Researcher: The target is a bacterial TIGR03085 family protein.

Target sequence: MASGPPPYSPLRWLDRVANIHEMFVHHEDVRRAAGGWTPRALDDGTVGALRRLTRFFAPVLMPGVPARVALLETDGAVLARFGTGPGVTVTGAPGELLLFAFGRNDIRVEFSGNAEVVDAVRHAERRF

Starting binder: PNFPYTEEEAEEQAESVNKRMTKLMNKVHRKGGKMTEAERERLRRMTRRLMELLLLIQLIEAAQ

The predicted pose of the binder on its target:
């Protein structure tokens, strides 16, 4: 947990949250490249930011996905729905779902749906 | 804390920006996936706005 008292400054709060998706994704890329990785614990504030980033950016990153995709947290809560066509569910922790949205494959998520459609969703081009 | 929007107002604006970003990306996809410079700049501005709103929401929630 970063307990940053924000001295209230537009530049400082913008920096902190604007970097989370890039720092999280890049940091996880480095950590996972070493192999033998396990998911790291995250504080509630970071988890909340990851949820919002995933909810709002996953549809933007995967335009034209050939499936009706649902991103579910492990407790069944729906984080995002987007796309049209055959149904696919992707279930995992918010950080794993964010990594999925950014096109990473070495992640802990579960896919449910027709195998060919799941494969298409897993390999859909990400745009950003 | 003196925030420029309530949490509800910020969430509504974030949803509006998100819908416009999604429409732009679907349009780009329909025309073959190539973005013009104007479209890239518009996406960049909408992305920045969305990030600002999400940061604001996080700060509002942290202050409660």
């Amino acid at each position: 947990m970063a307990s940053g008292p924000p001295p209230y400054s537009p530049l400082r709060w913008l920096d902190r949250v604007a970097n989370i998706h890039e720092m999280f994704v890049h940091h996880e890329d480095v950590r996972r490249a070493a192999g033998g990785w396990t998911p790291r614990a995250l504080d509630d504030g970071t988890v909340g930011a990851l949820r919002r980033l995933t909810r709002f950016f996953a549809p933007v990153l995967m335009p034209g996905v050939p499936a009706r995709v649902a991103l579910l947290e492990t407790d069944g809560a729906v984080l995002a729905r987007f796309g049209t066509g055959p149904g696919v569910t992707v279930t995992g922790a918010p950080g794993e779902l964010l990594l999925f949205a950014f096109g990473r494959n070495d992640i802990r998520v579960e896919f449910s749906g027709n195998a060919e459609v799941v494969d298409a969703v897993r390999h859909a081009e990400r745009r950003f | 804390p003196n925030f420029p929007y309530t949490e509800e107002e910020a969430e509504e604006q974030a949803e509006s920006v998100n819908k416009r970003m999604t429409k732009l990306m679907n349009k780009v996809h329909r025309k073959g996936g190539k973005m013009t410079e104007a479209e890239r700049e518009r996406l960049r501005r909408m992305t920045r706005r969305l990030m600002e709103l999400l940061l604001l929401i996080q700060l509002i929630e942290a202050a409660q």

Modeller: All structures and binding changes here are computed predictions, not laboratory measurements.

Researcher: What does L54V+Q58E do in the binder's second helix?

Modeller: It is predicted to impair binding, so the starting design remains the reference. V54 keeps leucine's contacts with target R52 and F56. E58 hydrogen-bonds to the backbone of target A49, which glutamine only grazes, and the pose shifts. A smaller side chain or an added charge may outweigh that bond, but the two effects cannot be separated.

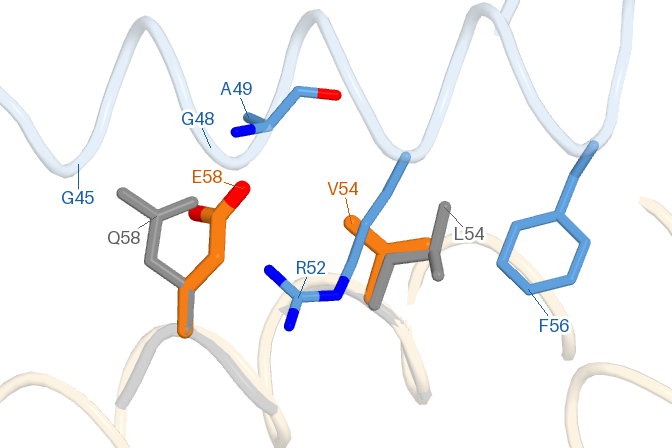
L54V+Q58E, with old side chains in gray, new ones in orange, and target residues including A49, R52 and F56 in blue. Dashes in these pictures mark polar contacts in a single prediction; the text follows the consensus of the predictions, so the two can differ.

Researcher: And I57Y+E61L, toward the end of that helix?

Modeller: Predicted affinity is far lower. In the reference, I57 rests against target R52 while E61 forms a salt bridge with it; the variant cannot be placed reliably. Leucine cannot pair with that charge, though the bulky tyrosine may also contribute.

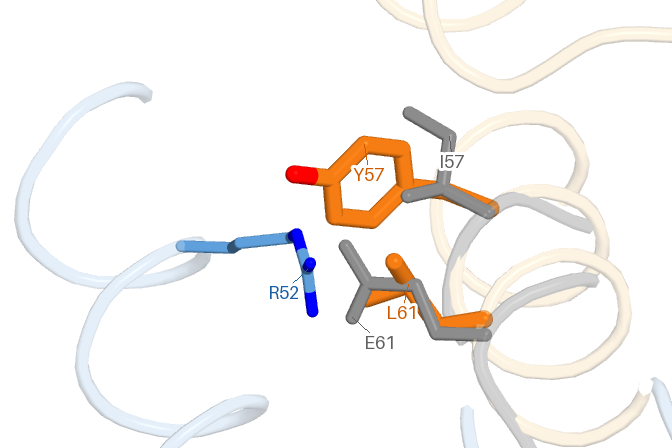
I57Y+E61L beside target R52.

Researcher: What about V28Y+L50F, one replacement in each helix?

Modeller: The calculation strongly disfavors it. Binder V28 only brushes target R127, whereas L50 sits against target F56 and F57. With both enlarged, no dependable binding mode emerges, perhaps because of crowding at either site.

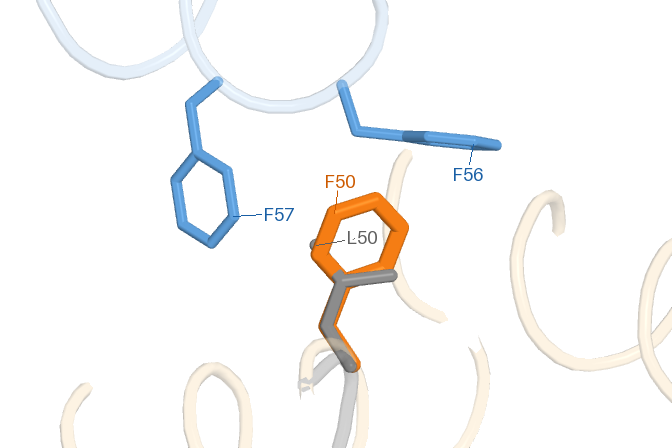
L50F beside target F56 and F57.

Researcher: How does N26K+R44Q fare, again spanning both helices?

Modeller: It is predicted to improve binding and becomes the reference. Position 26 still skims target P63, and Q44 lightly touches target Y8, W13 and R16, where arginine has no stable partner. The pose shifts: binder M25 gains target R127, binder L55 and L59 leave target W13, and L55 also leaves target V17. Removing a positive charge near R16 might help, but neither replacement can be credited alone.

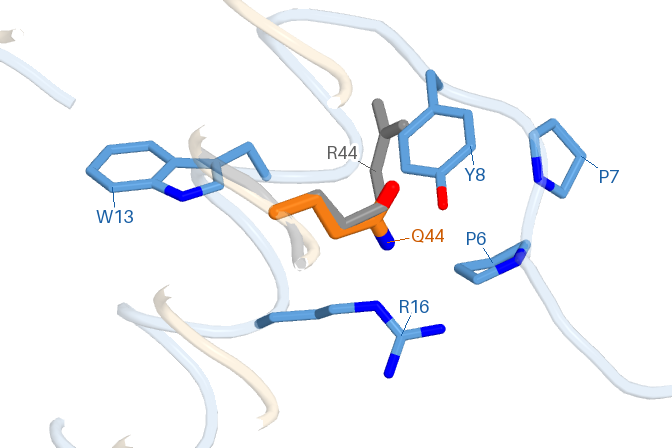
R44Q near target Y8, W13 and R16.

Researcher: From there, what does H29E+Q44M do?

Modeller: It brings a large predicted loss. In the reference, first-helix H29 lies against target P63 and G64 and hydrogen-bonds to target R127, while Q44 makes only glancing contacts. The variant's placement is uncertain. Glutamate may suit that loop poorly, although methionine could share the blame.

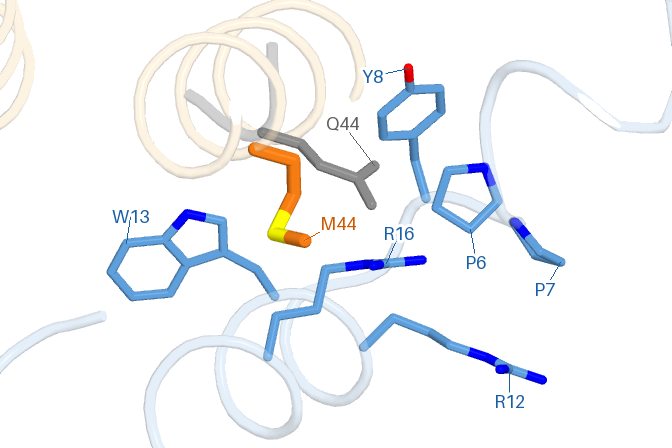
Q44M near target Y8, W13 and R16.

Researcher: And R40V, early in the second helix?

Modeller: Predicted affinity is lower. Arginine just reaches target Y8 and P10, while the shorter valine makes no lasting contact. Even this light touch at the edge may be useful.

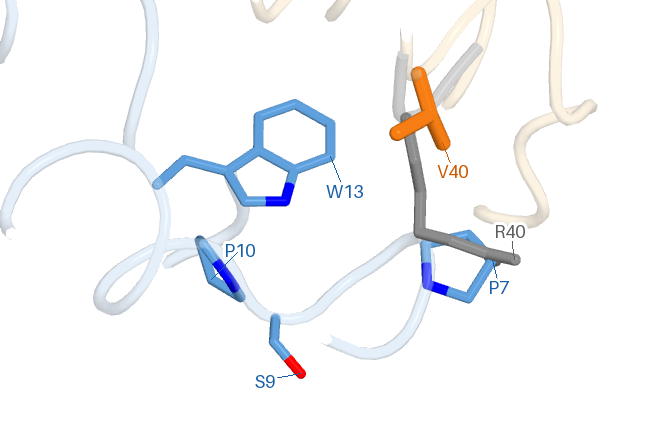
R40V near target P7, S9, P10 and W13.

Researcher: What happens with L54E?

Modeller: It is predicted to impair binding severely. Leucine packs against target R52 and F56, and with glutamate the binder has no convincing placement. Although an acid might seem a good partner for R52, the likely cost is burying a charge beside the F56 ring.

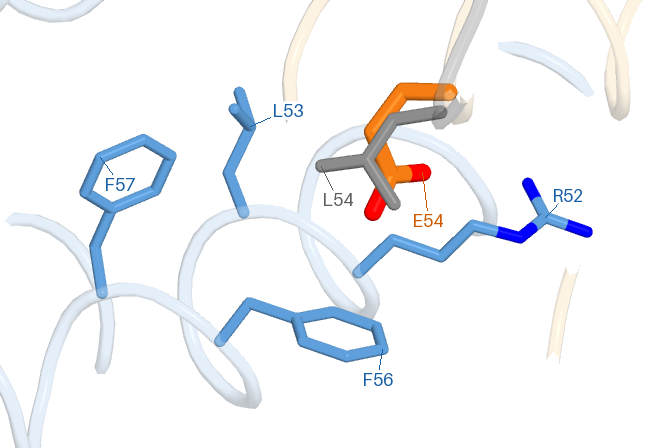
L54E among target R52, L53, F56 and F57.

Researcher: How about R40E?

Modeller: This design is strongly disfavored by the calculation. Arginine's faint contacts with target Y8 and P10 give way to an unresolved pose. Since valine also loses, but by less, length and positive charge may both matter here, though the contacts do not explain so large an effect.

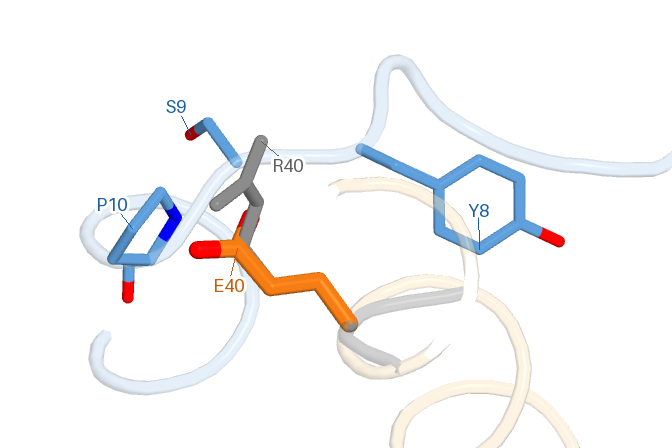
R40E near target Y8, S9 and P10.

Researcher: What does A14V do in the first helix?

Modeller: Predicted affinity falls sharply. Alanine sits directly against target F56, and the valine design finds no trustworthy fit. There may be room for only a methyl group, and branched valine is also less comfortable in a helix.

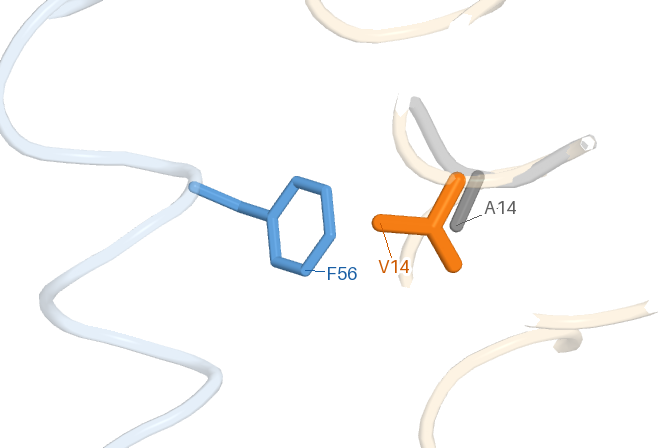
A14V beside target F56.

Researcher: And E11Y, a turn earlier?

Modeller: That is a predicted gain, and it joins the reference. Glutamate has no consistent partner, whereas tyrosine lies against target R52 and F56. Its ring plausibly suits both the flat end of arginine and the neighboring aromatic surface. Binder L54 also gains contact with target L53, and binder Q58 hydrogen-bonds to R52.

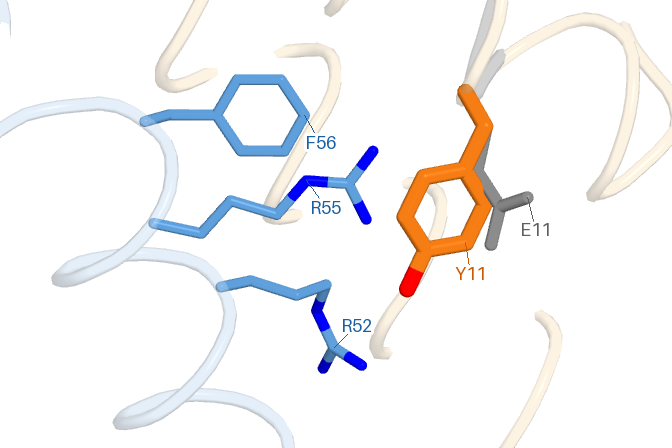
E11Y near target R52, R55 and F56.

Researcher: What about H29Q?

Modeller: The predicted loss is large. Glutamine meets target P63 and G64 just as histidine does, while binder Q44 loses contact with target W13. Histidine's ring may fit the loop better, but the contacts leave the size of the loss unexplained.

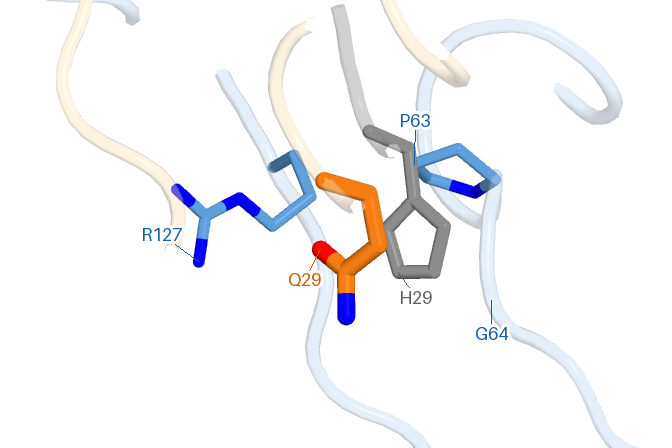
H29Q beside target P63, G64 and R127.

Researcher: How does R20K fare in the first helix?

Modeller: Predicted binding is essentially unchanged, and the reference keeps arginine. Neither side chain steadily engages the target, and the charge is preserved. Binder L43 loses its contact with target W13 at no apparent cost.

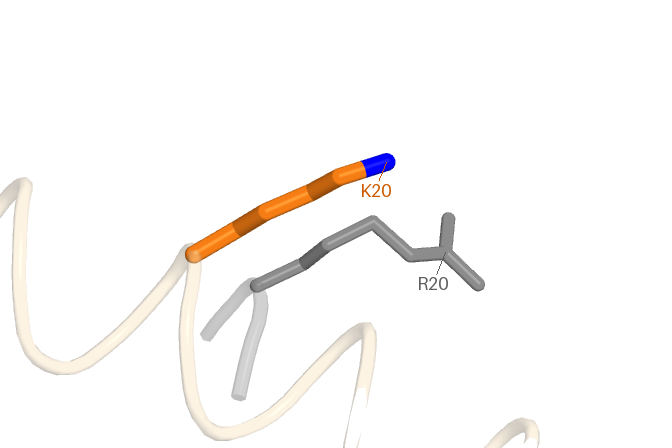
R20K, with no target residue close enough to draw.

Researcher: And E15Q, in the same helix?

Modeller: It is heavily disfavored by the calculation. In the reference, E15 forms a salt bridge with target R55 and leans on target F56; with glutamine, the binder's position becomes doubtful. The two side chains are similar in size, which points to the charge as the important feature.

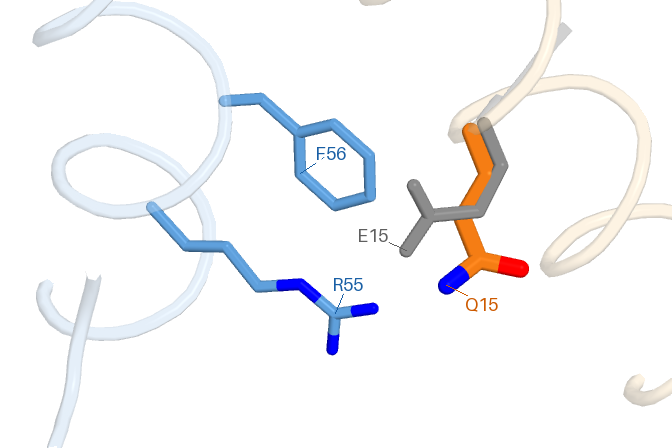
E15Q beside target R55 and F56.

Researcher: What does N18L+E61Q do?

Modeller: Predicted affinity is much lower. First-helix N18 touches target F56 and hydrogen-bonds to its backbone, while binder E61 pairs with target R52. Leucine's side chain cannot make that hydrogen bond, and glutamine cannot make a salt bridge. Either loss could explain why no reliable complex emerges.

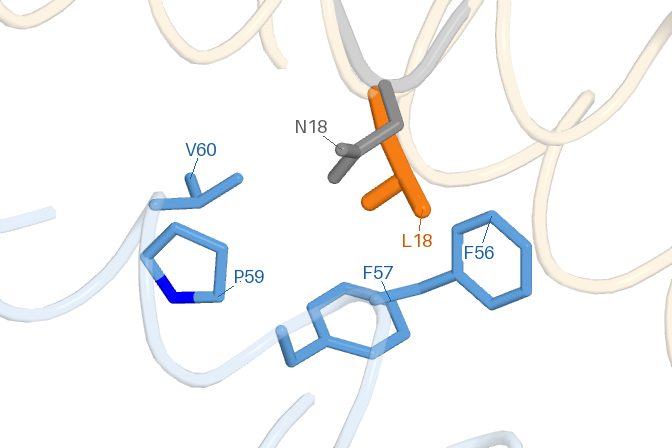
N18L near target F56, F57, P59 and V60.

Researcher: What about L50E, in the middle of the second helix?

Modeller: It is predicted to impair binding greatly. Leucine nestles against target F56 and F57, whereas the glutamate design cannot be positioned with confidence. These two rings probably need a nonpolar partner, since they offer a buried acid little in return for the water it gives up.

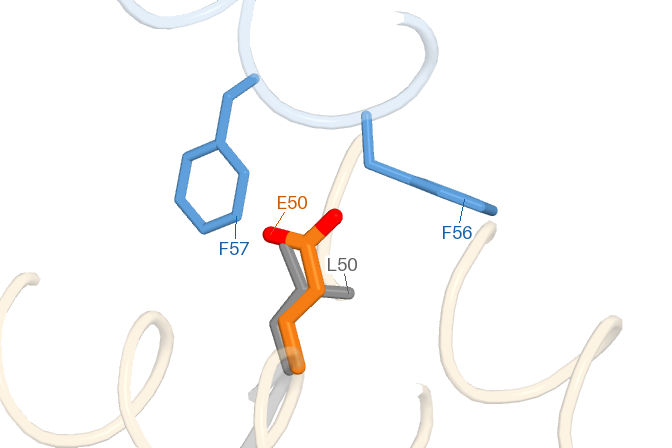
L50E beside target F56 and F57.

Researcher: And N18S, in the first helix?

Modeller: The calculation favors it, and it is carried forward. Serine keeps both the packing and the backbone hydrogen bond with target F56. Binder T22 gains contact with target P59, while binder Q44 loses target W13. A smaller hydrogen-bond donor may let the first helix settle closer.

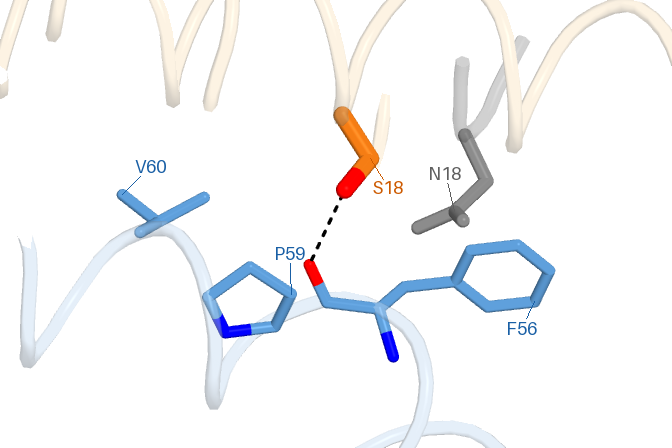
N18S near target F56, P59 and V60.

Researcher: Which design comes out best overall?

Modeller: The one carrying E11Y+N18S+N26K+R44Q. Its predicted affinity is far higher than that of the starting binder, and its interface is modelled with confidence.

Final binder: PNFPYTEEEAYEQAESVSKRMTKLMKKVHRKGGKMTEAERERLQRMTRRLMELLLLIQLIEAAQ

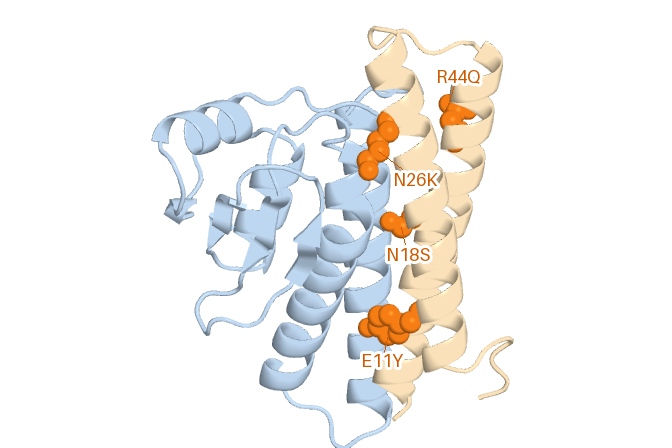
The whole final complex, with the target in pale blue, the binder in pale orange, and the side chains of E11Y+N18S+N26K+R44Q as orange spheres.

Researcher: So what does this target want from a binder?

Modeller: The predictions favor a close fit around target F56 from both binder helices. On the first, that means an aromatic ring at 11, a small alanine at 14 and a compact hydrogen-bond donor at 18. On the second, leucines at 50 and 54 meet F56, with binder M51 extending the nonpolar patch to target I20, L53 and F57.

Beside that patch, acids pair with arginines: binder E15 with target R55, and binder E61 with target R52. The case for E15 is firmer, because E61 is only replaced together with other residues. At the edges, the predictions favor histidine at binder position 29, against target P63 and G64, and arginine at 40, near target Y8. Binder K26 and Q44 are supported only as a pair.

The replacements to avoid, by these calculations, are acids at binder positions 40, 50 and 54, valine at 14 or 40, and glutamine at 15 or 29.